The starting design is a 123-residue nanobody that sits against the small ribosomal subunit protein bS16 of Lachnospira eligens, using all three CDR loops and a little framework.

Target sequence: MAVKIRLKRLGEKKNPFYRIIVADSRSPRNGRFIDEIGTYDPNYDPCKLNIDAEAAKKWLSNGAQPTEVVGKLFKMAGIEK

Starting nanobody: EVQLVESGGGVVQPGGSLRLSCAASGFDIEYTESYWYRQAAGIERELIASIGVLGGIKYVDSVKGRFTISRDNSENTMYLQMNSLRAEDTGLYYCASSLYVIGSSGLEPVFYWGQGTLVTVSS

Numbering runs sequentially along each chain, with no antibody scheme. CDR1 and CDR2 meet target Y40, the loop from P42 to C47, and the helix bearing V69, K72 and M76. CDR3 reaches from that loop and helix along the target strand containing L49 and I51 to A53. All structures and binding effects here come from computation and have yet to be checked by experiment. Each step edits the running best, initially this nanobody.

The first step is E to M at position 33, in CDR1, where the glutamate hydrogen-bonds to target Y40 and rests against C47 and M76. The edit is predicted to be very harmful. No reliable pose emerges, perhaps because methionine cannot replace the carboxylate's polar interactions.

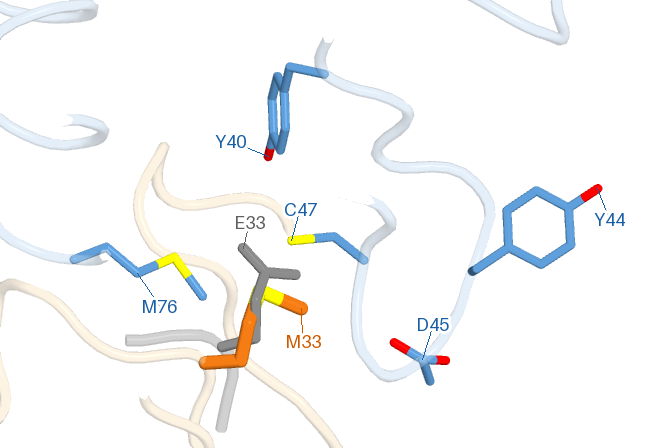
E to M at position 33, with the old side chain gray, the new one orange, and target residues including Y40, C47 and M76 blue. Only one of the repeated predictions is pictured each time, with dashes for its possible hydrogen bonds; the text goes by what most predictions agree on, which may be fewer bonds.

Next comes V to E at position 53, a CDR2 residue touching target K72 and M76. This variant is predicted to bind far more weakly. It cannot be placed with confidence; despite the nearby lysine, a charge probably suits this largely nonpolar contact poorly.

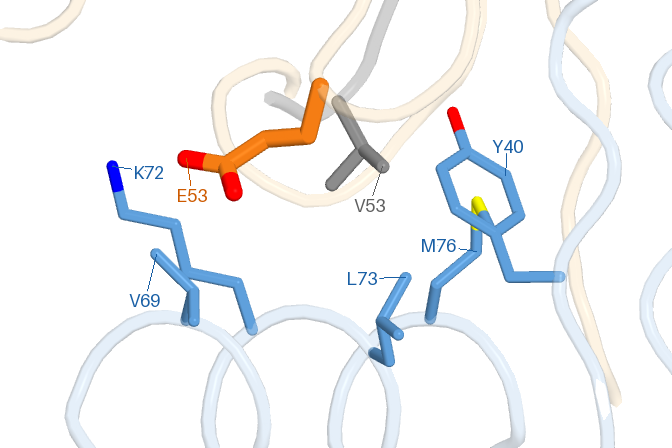
V to E at position 53, laid onto the earlier pose beside target Y40, K72 and M76.

In CDR3, I to Y at position 102 replaces a side chain lying against target A53. The edit is predicted to improve binding and joins the running best. Tyrosine keeps that contact and hydrogen-bonds to the backbone of target I51, which plausibly anchors the loop to the strand.

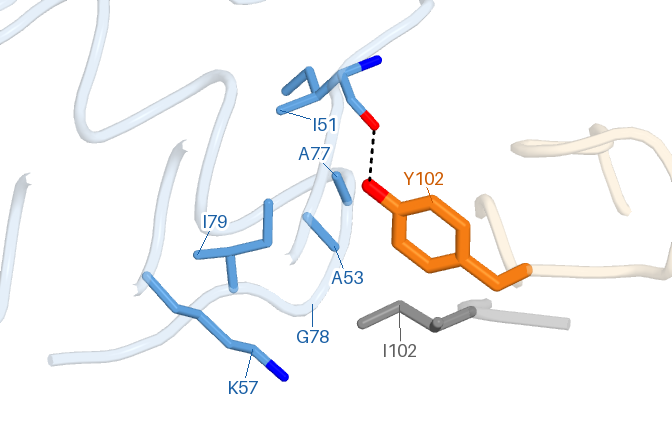
I to Y at position 102, near target I51 and A53.

L to I at position 54 alters a CDR2 residue that now contacts target Y40, V69 and K72. Weaker binding is predicted, so leucine stays. Isoleucine misses K72, and binder V53 loses its contact with target Y40, suggesting that branching nearer the backbone fits less well.

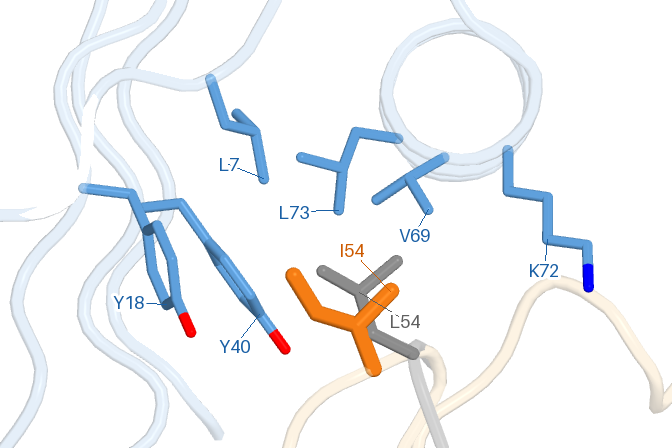
L to I at position 54, near target Y40, V69 and K72.

One CDR3 step pairs Y to F at position 100 with P to A at position 109. The tyrosine lies against target C47, L49 and M76 and hydrogen-bonds to the C47 backbone; the proline touches target P46. The pair is predicted to be harmless, but brings no gain and is not kept. Both new residues preserve the packing, so the lost hydrogen bond may be dispensable.

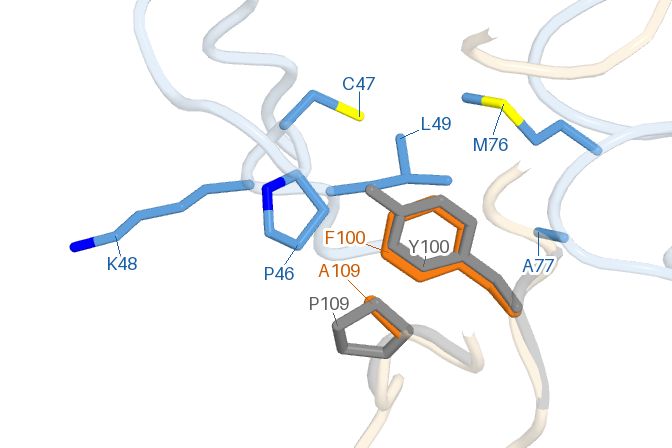
Y to F at position 100 and P to A at position 109, near target P46, C47, L49 and M76.

E to Q at position 33 comes with F to Y at position 111, changing the hydrogen-bond partner of target Y40 and a CDR3 ring on target P46. Together they are predicted to impair binding severely. No dependable pose is found. Losing the negative charge would fit the methionine result, though either edit could be responsible.

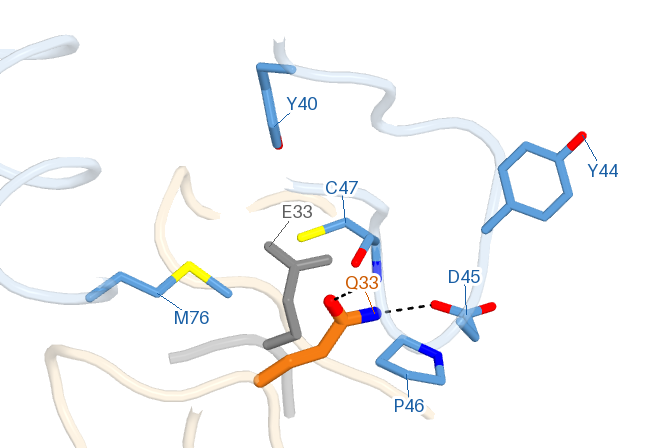
E to Q at position 33, near target Y40, C47 and M76.

The following step combines E to D at position 33 with L to T at position 99. The glutamate contacts target Y40, C47 and M76, while the CDR3 leucine has no stable partner. Tighter binding is predicted, and both edits are carried forward. D33 touches target M76 and hydrogen-bonds to the C47 backbone, and T99 bonds to the backbone of target M76. These bonds may outweigh the loss of binder E30's salt bridge and V53's contact with target K72, but the credit cannot be divided.

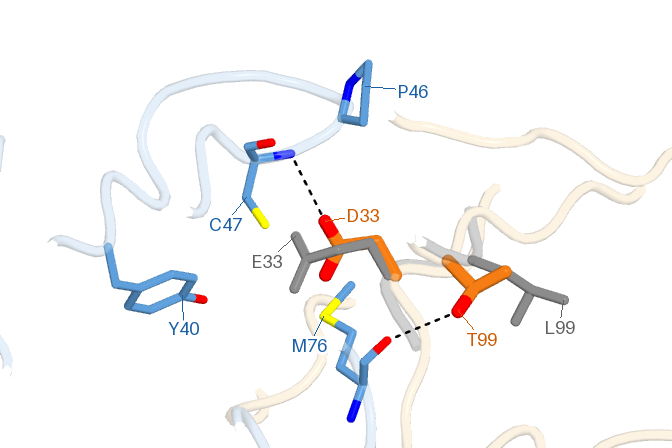
E to D at position 33 and L to T at position 99, near target Y40, C47 and M76.

Y to G at position 102 removes the side chain that meets target I51 and A53. The edit is predicted to be harmful. Glycine makes no lasting contact, and binder L107 also loses target I51, consistent with tyrosine holding this part of CDR3 in place.

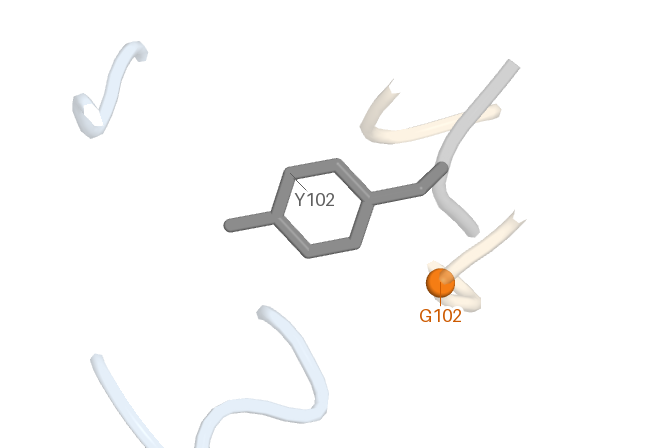
Y to G at position 102, with the old binder laid onto the new pose.

Y to W at position 31 is joined by P to W at position 109. The CDR1 tyrosine rests on target K72 and K75, the proline on target P46. The variant is predicted to bind much more weakly. Its placement is uncertain; one or both tryptophans may be too bulky.

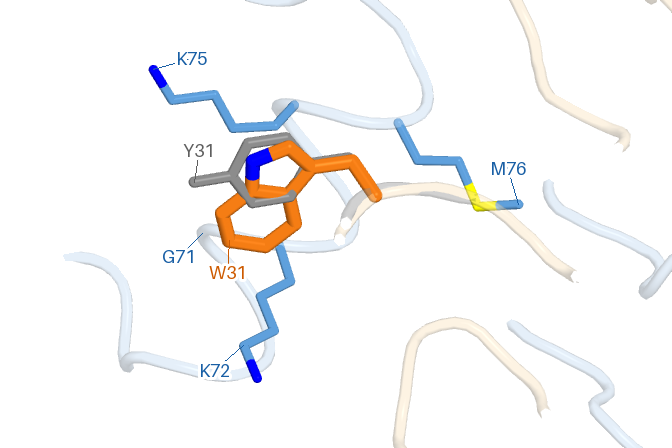
Y to W at position 31, laid onto the earlier pose beside target K72 and K75.

Another step makes D to T at position 33 and L to W at position 107. The aspartate engages target C47 and M76, and the CDR3 leucine nestles among target L49, N50, I51 and A77. A large loss of binding is predicted. With no trustworthy pose, lost charge and crowding are both possible causes.

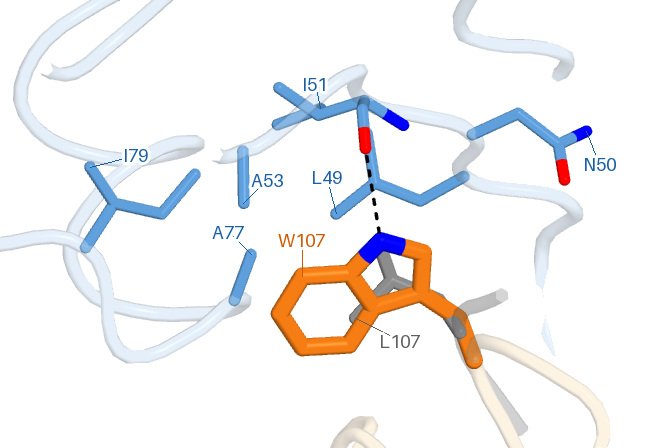
L to W at position 107, near target L49, I51 and A77.

F to V at position 111 shrinks the side chain covering target P46. This is predicted to impair binding. Valine only grazes the proline, binder Y35 loses target D45, and D33 shifts its hydrogen bond from target C47 to Y40. A broad ring probably seats this target loop better.

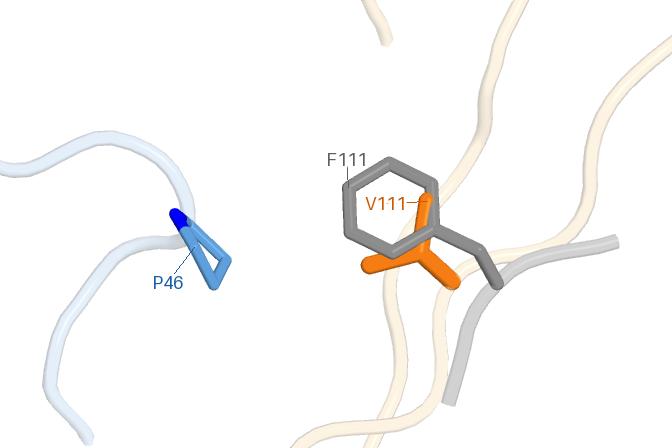
F to V at position 111, beside target P46.

V to I at position 53 enlarges a residue now touching target Y40 and M76. The design is predicted to bind more weakly. Isoleucine adds target K72, and binder E30 regains its salt bridge there, but L54 loses that lysine and D33 loses target C47 and M76. The extra bulk may displace its neighbours.

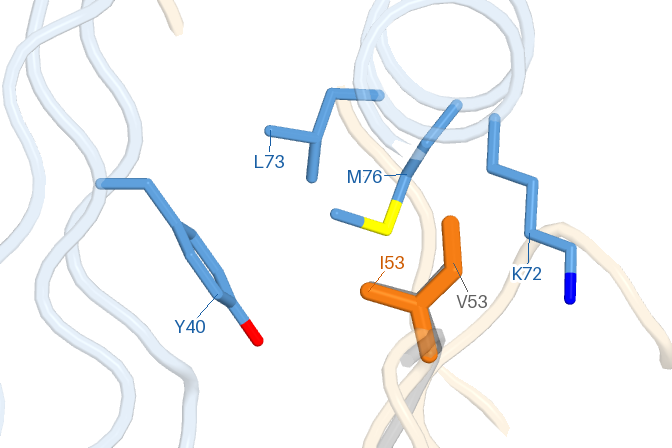
V to I at position 53, near target Y40, K72 and M76.

G to A at position 52 accompanies Y to S at position 100. The CDR2 glycine has no regular target contact, whereas the tyrosine meets target C47, L49 and M76. Predicted binding is about unchanged, and the running best stands. Alanine finds no partner, serine just brushes M76, and contacts elsewhere lapse. The contacts do not explain this tolerance.

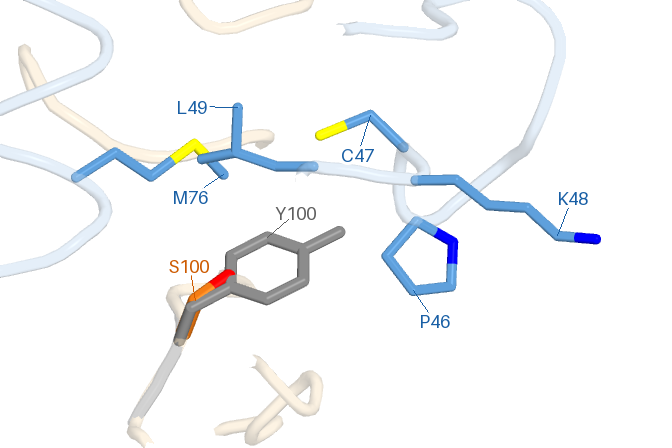
Y to S at position 100, near target C47, L49 and M76.

L to D at position 54 and Y to R at position 100 replace a leucine on target Y40, V69, K72 and L73 and the ring on target C47, L49 and M76. The combination is predicted to be highly harmful. No convincing pose remains, possibly because burying either charge against these mostly hydrophobic patches is costly.

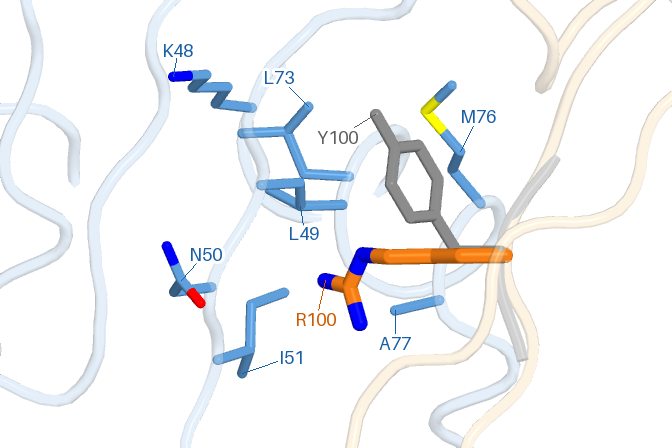
Y to R at position 100, laid onto the earlier pose beside target L49 and M76.

Y to F at position 100 is then made alone, removing the hydroxyl that bonds to the backbone of target C47. The edit is predicted to be helpful and enters the running best. Phenylalanine still contacts target C47, L49 and M76. The hydroxyl may not repay its burial now that binder D33 also bonds to C47; the earlier neutral step had E33 and L99, and also changed P109.

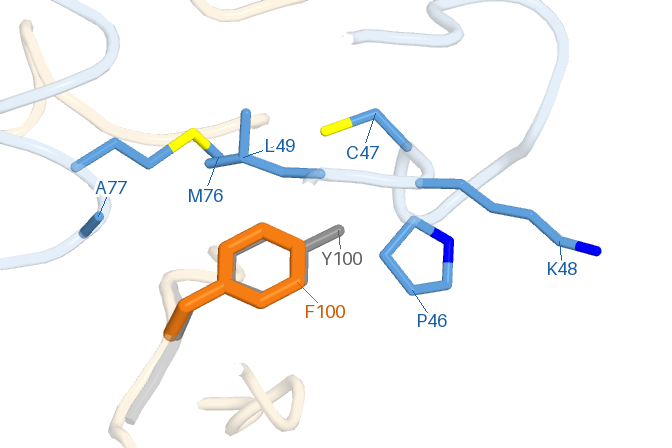
Y to F at position 100, near target C47, L49 and M76.

In CDR1, Y to R at position 35 replaces a ring leaning on target D45. Binding is predicted to weaken. Arginine forms a salt bridge with D45 and binder Y37 adds a hydrogen bond to it, but binder K58 loses both its own bridge there and its bond to the target P42 backbone. The new charge seems to compete with an existing one.

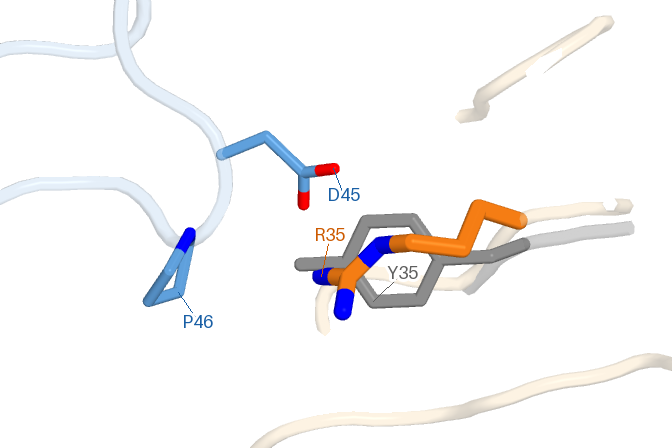
Y to R at position 35, near target D45 and P46.

F to Y at position 100 and Y to F at position 102 exchange the rings that meet target C47, L49 and M76 and target I51 and A53, respectively. The swap is predicted to impair binding greatly. Y100 recovers its bond to target C47, while F102 touches target A53 and I79 but cannot bond to I51. Undoing the earlier gain probably contributes, and the missing I51 bond may add to the cost.

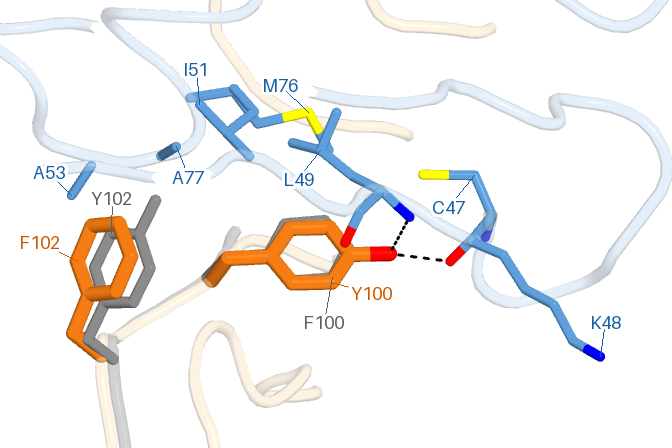
F to Y at position 100 and Y to F at position 102, near target C47, I51, A53 and M76.

Y to N at position 31 shortens the side chain spanning target K72 and K75. The variant is predicted to bind more weakly. Asparagine reaches only K75, and binder L54 loses target L73, although F100 gains a backbone hydrogen bond with target M76. The ring likely covers the lysines' hydrocarbon stems better.

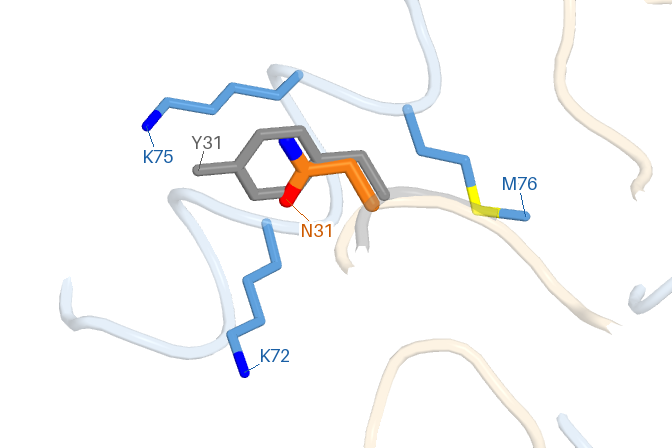
Y to N at position 31, near target K72, K75 and M76.

The best design overall carries E to D at position 33, L to T at position 99, Y to F at position 100 and I to Y at position 102. It is predicted to bind far more tightly than the start, with moderate confidence in the modelled interface.

Final nanobody: EVQLVESGGGVVQPGGSLRLSCAASGFDIEYTDSYWYRQAAGIERELIASIGVLGGIKYVDSVKGRFTISRDNSENTMYLQMNSLRAEDTGLYYCASSTFVYGSSGLEPVFYWGQGTLVTVSS

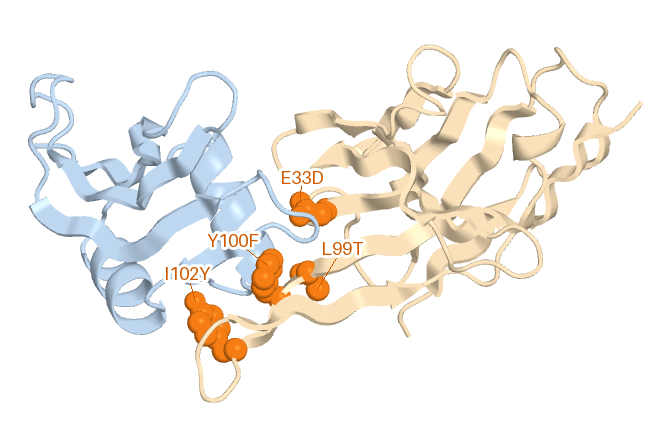
The final complex, with the target pale blue, the binder pale orange, and side chains that differ from the start as orange spheres.

Against this target, the predictions favor closely fitted nonpolar contacts combined with hydrogen bonds to the target backbone. Binder Y102 bonds to target I51, while D33 and T99, supported only as a pair, bond to target C47 and M76. Every variant without an acid at position 33 fares much worse, though only methionine is tried alone. For packing, the predictions favor binder V53 and L54 between target Y40 and the helix, Y31 across target K72 and K75, and F111 on target P46, with L107 retained along the strand. Position 100 does best with phenylalanine, although serine is tolerated alongside A52.

The predictions argue against charge or extra bulk at binder position 53, isoleucine at 54, small replacements for the rings at 31, 102 and 111, and an arginine at 35 sharing K58's partner. Charges at 54 and 100 and tryptophans at 31, 107 and 109 also look risky, but that evidence comes only from paired edits.